# Substitutions in a minibinder against a PqqD family protein

The target is a PqqD family protein. Its site spans several strands, their loops and a neighbouring helical surface, mixing hydrophobic side chains with charged ones. Everything said here about structure and binding comes from computational prediction, not measurement.

Target sequence: MKLAVEMAVMELDGEISAVAVGEDSAKFRGMLRLNETAAEIVRMLAEDTTFEQMHKALCEQYDESAPEEIAAMLTDFLKQLDTEGLLAV

Starting minibinder, 76 residues: MEVYQFYPERDEDGELYYIEDLDGDLIEVRVDLDRPLEEVVEEVDRELSKRVKDKDLRRQFRIFVKMIYYLKNASR

In silico complex, binder last:
């Protein structure tokens, strides 16, 4: 799975935001407001990856959180991206 | 994640954006990305303060304008 459209992620005015760029930018006419974890997931989705690979990376970075809590968060975030048409399987 | 929808339309005077407020009304804002960023942001802030009561929505559109400005100028 990966992003359905190329996205640029920037930190401006103390917030992390993402917009669509490139040829297919018309597919998403908005802006995402992201926290640090969500921004990392979006960056991992810049190339084709799997739920298992992202979950493993997040568990290694956030070792204070239970793996099942991280999996639930990741599942919910991917569903949000898919709802907006931003996720390609 | 929070999603903000901004509907661009381009004409001869620059890019025109429609912002949907809480009541579903579309508010039209002109953004001229060919001007210096400080001028663009000041004009956007002035226009939005008149017509958009939601402070967070105004702030998010301001951030959006900065992002598209930097992306346009980075590709030069």
């Amino acid at each position: 799975m990966k992003l359905a459209v190329e996205m640029a992620v920037m930190e401006l005015d103390g917030e992390i935001s993402a917009v669509a760029v490139g040829e297919d930018s018309a597919k998403f006419r908005g802006m995402l407001r992201l926290n640090e974890t969500a921004a990392e997931i979006v960056r991992m989705l810049a190339e084709d990856t799997t739920f298992e690979q992202m979950h493993k990376a997040l568990c290694e970075q956030y070792d204070e959180s239970a793996p099942e809590e991280i999996a639930a968060m990741l599942t919910d975030f991917l569903k949000q991206l898919d709802t907006e048409g931003l996720l390609a399987v | 994640m929070e999603v903000y929808q901004f509907y661009p339309e381009r004409d001869e005077d620059g890019e025109l954006y429609y912002i949907e407020d809480l009541d579903g009304d579309l508010i039209e804002v002109r953004v001229d990305l060919d001007r210096p960023l400080e001028e663009v942001v000041e004009e956007v802030d002035r226009e939005l303060s008149k017509r958009v009561k939601d402070k967070d929505l105004r702030r998010q559109f301001r951030i959006f304008v900065k992002m598209i400005y930097y992306l346009k100028n980075a590709s030069r």

The binder's first strand pairs with the backbone of target Met31 and Arg33, while its second helix lies across the target's strands. Each candidate alters the parent, meaning the best binder so far.

## Val31Ile

Problem: Does Val31Ile make this binder stickier to the target?

Solution: No, it is predicted to be about equally sticky. Isoleucine adds one carbon at a loop position where neither side chain keeps contact with the target. The parent stays.

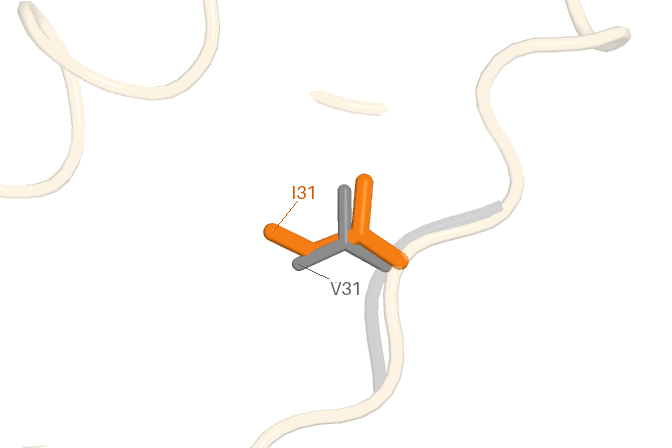
Val31Ile, with the old side chain gray and the new one orange; target residues, blue in close-ups, are too distant to appear here. Only one of the repeated predictions is pictured each time, with dashes for its possible hydrogen bonds; a bond that most other predictions lack is treated as absent in the text.

## Asp13Glu and Asp25Asn

Problem: Do Asp13Glu and Asp25Asn together favour or disfavour binding?

Solution: They are predicted to do neither. One lengthens an acidic side chain in a binder loop, and the other removes a charge from the fourth strand. Neither position engages the target, and neither substitution is kept.

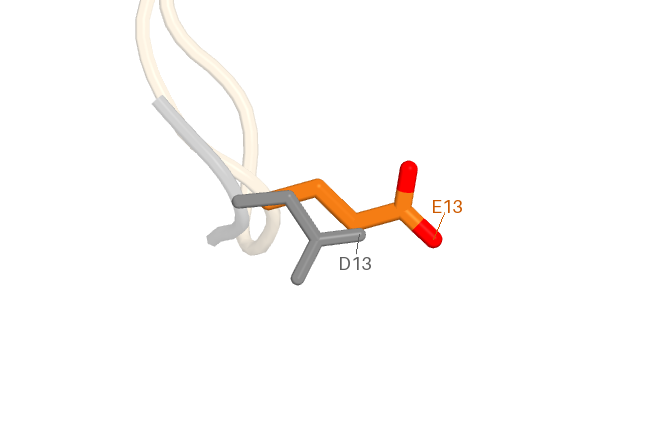
Binder Asp13Glu, with no target residue near enough to draw.

## Arg46Lys

Problem: Would the binder bind better or worse after Arg46Lys?

Solution: Neither, as computed binding is similar. The positive charge is preserved, and this position in the first helix has no lasting target contact. The parent is unchanged.

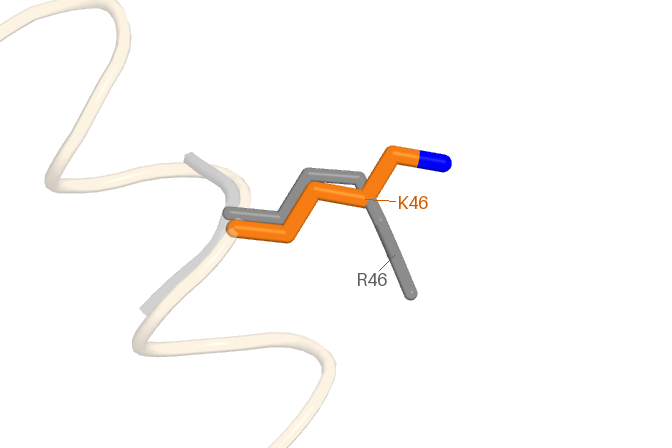
Arg46Lys, with no target residue in range.

## Gln60Met and Phe64Trp

Problem: Do Gln60Met and Phe64Trp make the binder stickier?

Solution: No, it is modelled as about equally sticky. In the second helix, methionine keeps glutamine's contacts with target Met31 and Arg33, but rests against target Glu15 instead of hydrogen bonding to it. The larger tryptophan keeps target Met31 and loses target Val19. Binder Ile63 and Met67 also lose touch with target Met31. The added hydrophobic bulk brings no apparent net gain, and the pair is dropped.

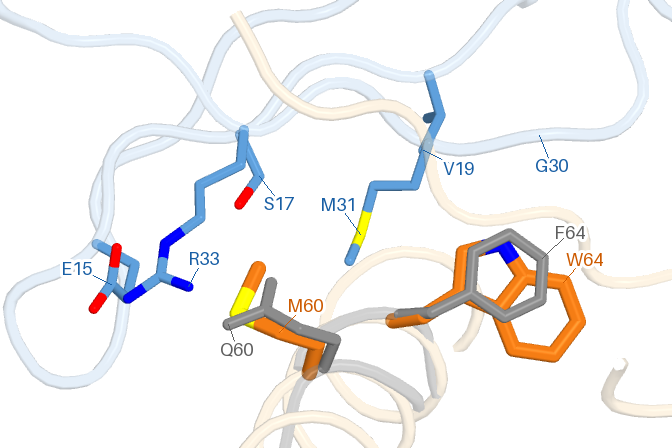
Gln60Met and Phe64Trp among target residues including Glu15, Val19, Met31 and Arg33.

## Tyr4Phe and Ile63Ser

Problem: Is binding favoured or disfavoured by Tyr4Phe with Ile63Ser?

Solution: It is disfavoured in the prediction. In the first strand, phenylalanine preserves tyrosine's contacts. In the second helix, isoleucine touches target Leu12, Asp13, Glu15 and Met31, whereas the small, polar serine reaches only Met31. Binder Arg59 also loses its hydrogen bond to the backbone of target Asp13. Lost helix packing is a plausible cause, though this pair alone cannot separate the substitutions. The parent stays.

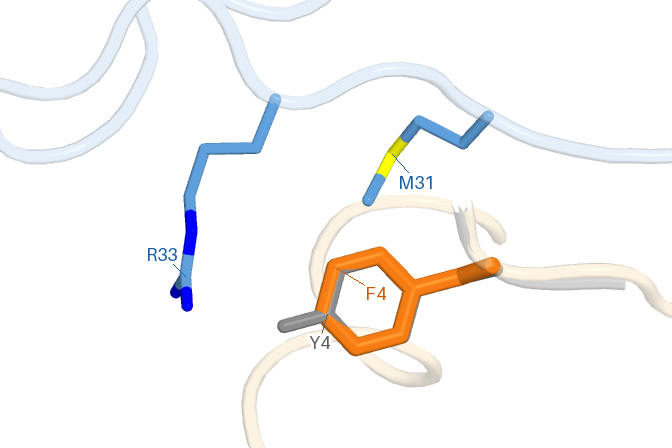
Tyr4Phe beside target Met31 and Arg33.

## Arg59Phe

Problem: Would binding be better or worse after Arg59Phe?

Solution: Neither, it is expected to be similar. This second-helix arginine forms a salt bridge with target Glu15 and a hydrogen bond to the backbone of target Asp13. Phenylalanine simply lies against both. Binder Gln60 also loses its bond to target Glu15, and binder Ile63 its contact with target Asp13. Removing a positive charge near target Arg33 may offset these losses. Arginine remains.

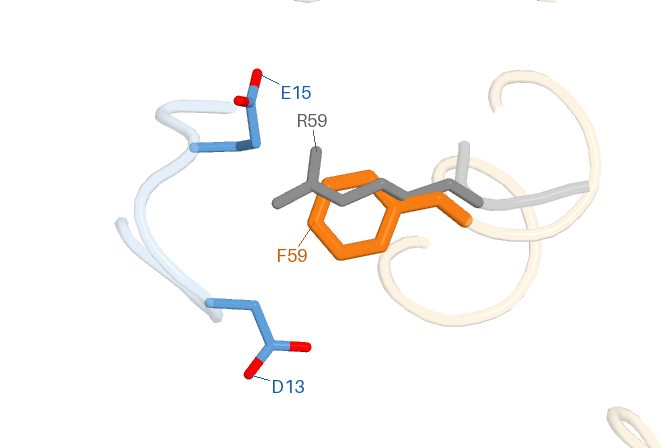
Arg59Phe next to target Asp13 and Glu15.

## Arg62Lys

Problem: Does Arg62Lys give a stickier binder?

Solution: No, predicted stickiness is about the same. From the second helix, arginine only grazes target Asp13, and lysine makes no persistent contact, so there seems little to lose. The substitution is not kept.

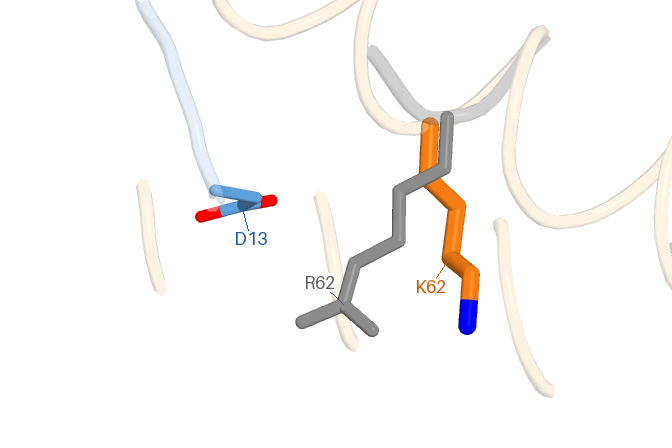
Arg62Lys near target Asp13.

## Arg59Lys

Problem: Does Arg59Lys favour or disfavour binding?

Solution: In the model it does neither. Lysine retains the salt bridge with target Glu15 but not the hydrogen bond to target Asp13. The close approach to positive target Arg33 disappears, while binder Asp56 now sits near the similarly negative target Glu15. With phenylalanine also tolerated, position 59 looks permissive. The parent stands.

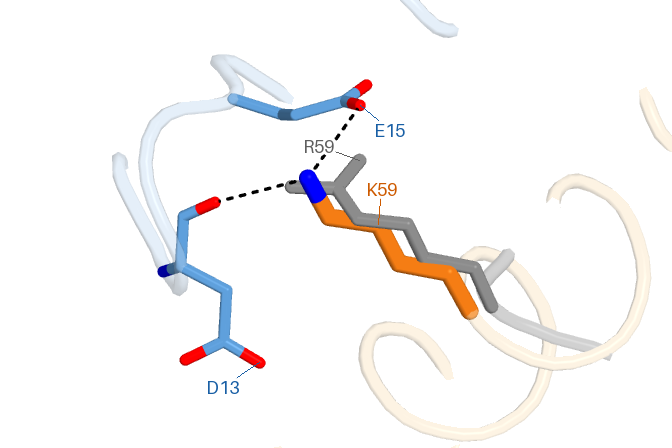
Arg59Lys with target Asp13 and Glu15.

## Glu2Ser

Problem: Would the binder hold on better or worse with Glu2Ser?

Solution: Neither, according to the prediction. This first-strand position keeps its backbone hydrogen bond and packing with target Arg33. Serine replaces the salt bridge to that arginine with a hydrogen bond, which may be adequate compensation. Glutamate stays.

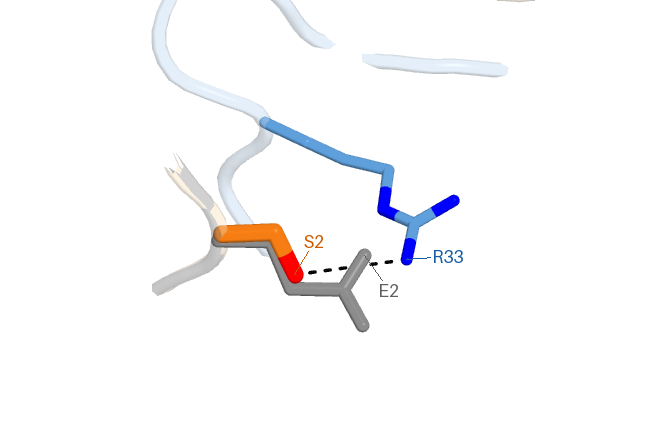
Glu2Ser alongside target Arg33.

## Tyr4Phe

Problem: Does Tyr4Phe alone make the binder stickier?

Solution: No, it is computed to be about as sticky. Both residues lie against target Arg33 and pair with the backbone of target Met31, so the hydroxyl appears dispensable. This points to Ile63Ser as the source of the earlier pair's decline. The parent keeps tyrosine.

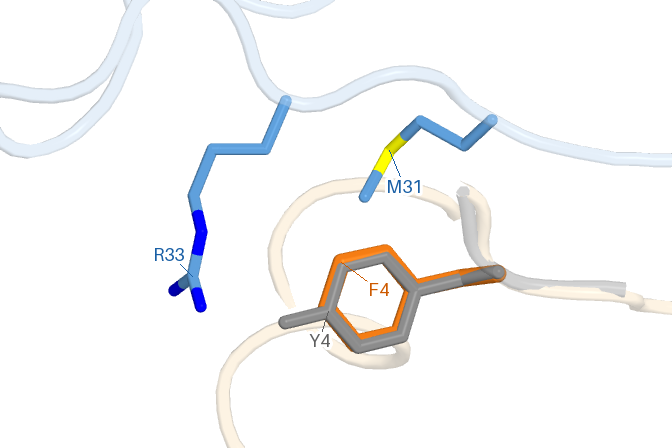
Tyr4Phe with target Met31 and Arg33.

## Glu20Phe

Problem: Is Glu20Phe favourable or unfavourable for binding?

Solution: It favours predicted binding, and this candidate becomes the parent. Neither the acid nor the aromatic ring maintains a target contact from this third-strand position. Elsewhere, binder Tyr7 gains contact with target Arg29, binder Gln60 loses its hydrogen bond to target Glu15, and binder Ile63 leaves target Met31. An effect on the binder's own fold is possible, but the contacts do not clearly explain the gain.

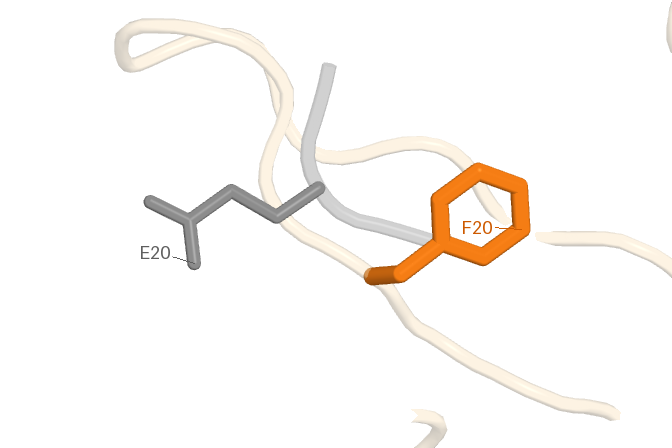
Glu20Phe, with no target residue close enough to show.

## Gln60Tyr

Problem: Would the binder bind better or worse after Gln60Tyr?

Solution: Worse, the prediction suggests. In the parent, this second-helix glutamine rests against target Met31 and Arg33. Tyrosine gives up Met31, touches target Glu15 and adds a hydrogen bond to Arg33. Binder Ile63 gains contact with target Leu12, but binder Asp56 loses its salt bridge to target Arg33. A rigid ring may fit here less well than flexible glutamine or the methionine tolerated in an earlier pair. Glutamine is retained.

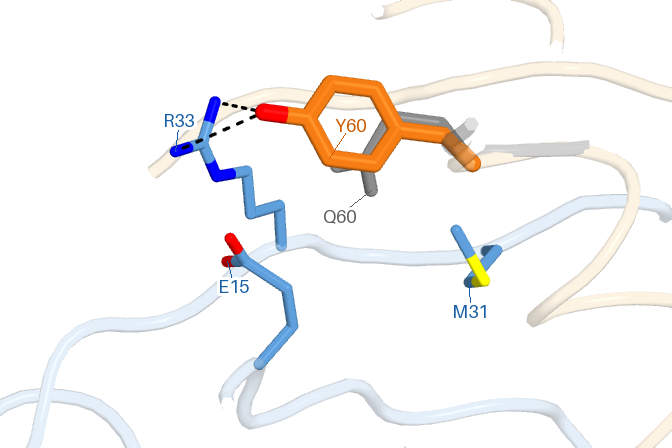
Gln60Tyr amid target Glu15, Met31 and Arg33.

## Gln5Asn and Val29Phe

Problem: Do Gln5Asn and Val29Phe make the binder stickier?

Solution: Yes, it is predicted to be far stickier, and both pass into the parent. Shortening the loop residue at position 5 trades a hydrogen bond to target Glu84 for a glancing contact with target Arg29. Binder position 29, in the fourth strand, has no regular target contact before or after.

Other contacts rearrange. Binder Met1 gains a backbone hydrogen bond to target Gln80, and binder Phe6 switches its backbone pairing from target Arg29 to Gly30. Binder Pro8 leaves target Arg29, and binder Arg59 no longer lies near target Arg33. The binder's N-terminal segment may be seated better, but neither substitution can be credited alone.

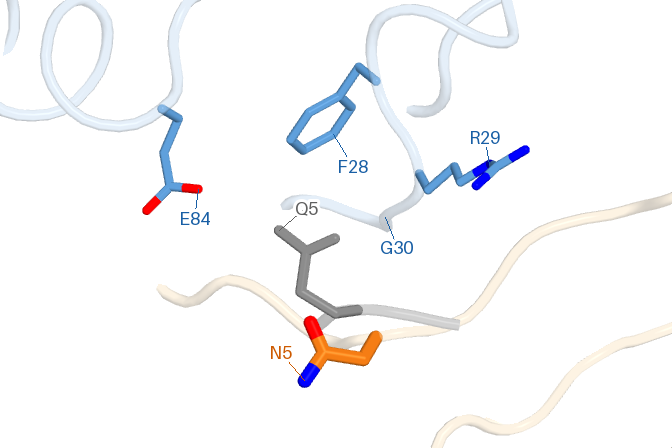
Gln5Asn with target Phe28, Arg29, Gly30 and Glu84.

## Asp13Arg

Problem: Does Asp13Arg in the binder favour or disfavour binding?

Solution: It favours binding in the model and is carried forward. Neither loop residue holds a target contact, so direct contacts offer no explanation. Because the earlier pair containing glutamate here makes little difference, charge reversal may matter, perhaps through longer-range electrostatics.

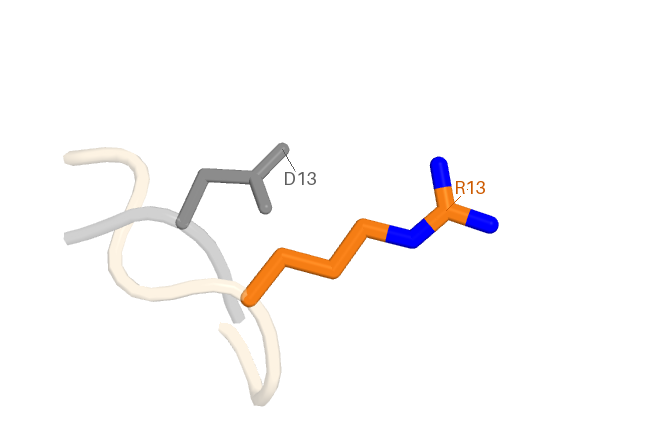
Binder Asp13Arg, with the target too distant to draw.

## Lys66Tyr

Problem: Would binding be better or worse after Lys66Tyr?

Solution: It is predicted to be far worse. Lysine, in the second helix, lies against target Asp13 and forms a salt bridge with it. Neutral tyrosine loses both interactions and only brushes target Leu12. Binder Arg59 picks up a salt bridge to target Asp13, but this apparently cannot replace the original pairing. The parent keeps lysine.

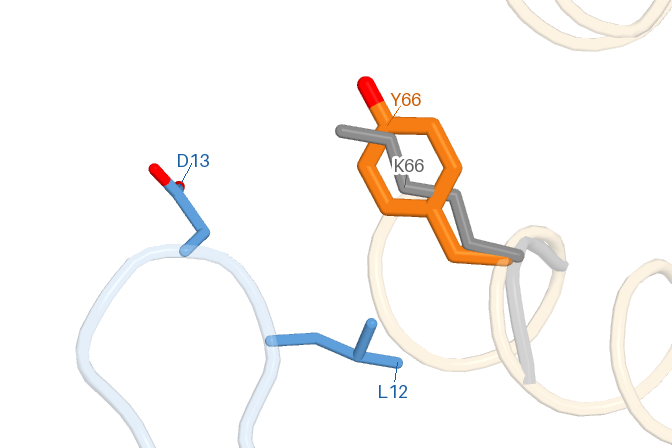
Lys66Tyr near target Leu12 and Asp13.

## Met1Tyr and Val3Tyr

Problem: Do Met1Tyr and Val3Tyr make the binder stickier?

Solution: No, it is computed to be far less sticky. The N-terminal methionine nestles among target Leu32, Leu34, Phe77, Gln80, Leu81 and Glu84. Tyrosine loses the last two, along with the backbone hydrogen bond to Gln80. In the first strand, binder Tyr3 keeps valine's contacts with target Phe28 and Leu32, loses target Glu84, and reaches target Arg29 and Gly30, hydrogen bonding to the arginine's backbone. This largely hydrophobic patch may accommodate aliphatic side chains better than broad, polar-tipped rings, though either substitution could be responsible. Both are discarded.

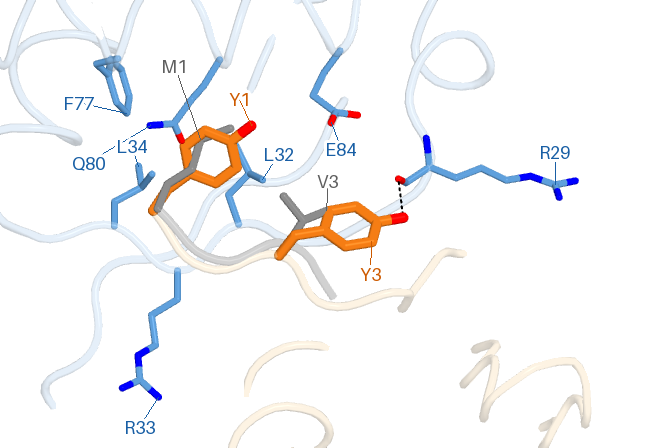
Met1Tyr and Val3Tyr among target residues including Arg29, Leu32, Leu34, Phe77, Gln80 and Glu84.

## The resulting design

The best design overall carries Gln5Asn, Asp13Arg, Glu20Phe and Val29Phe, and is predicted to bind far better than the starting binder.

Final sequence: MEVYNFYPERDERGELYYIFDLDGDLIEFRVDLDRPLEEVVEEVDRELSKRVKDKDLRRQFRIFVKMIYYLKNASR

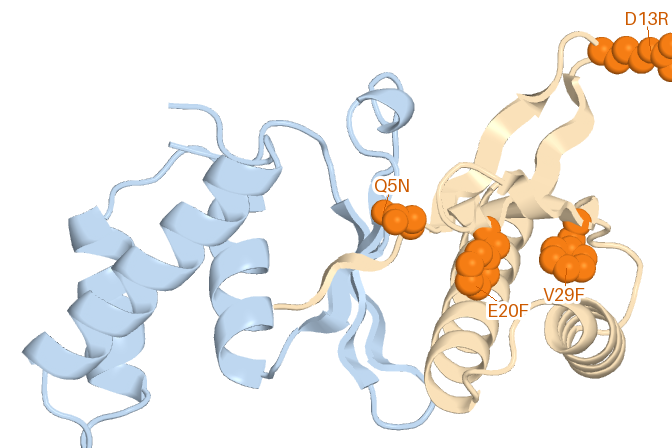
The final complex, with the target pale blue, the binder pale orange and side chains that differ from the start as orange spheres.

## What this target wants from a binder

The predictions favour a strand and a helix working together, in a confidently modelled interface. Binder positions 2 and 4 pair with the backbone of target Arg33 and Met31, and tolerate serine and phenylalanine respectively. Binder Met1 and Val3 supply aliphatic side chains around target Leu32, and changing both to tyrosine is best avoided.

Along the helix, the favoured design sets hydrophobic Phe64, Met67, Tyr70 and Leu71 over a target surface that includes Met10, Leu12, Val19 and Met31, although the binder's 67, 70 and 71 are never varied. The predictions favour a positive side chain at binder position 66, facing target Asp13, and apparently a substantial hydrophobic one at 63. They disfavour tyrosine at 60 or 66, while 59 accepts arginine, lysine or phenylalanine.

The predicted gains all come from substitutions at the edge of the interface or away from it, which favours preserving the central contacts while exploring the positions around them.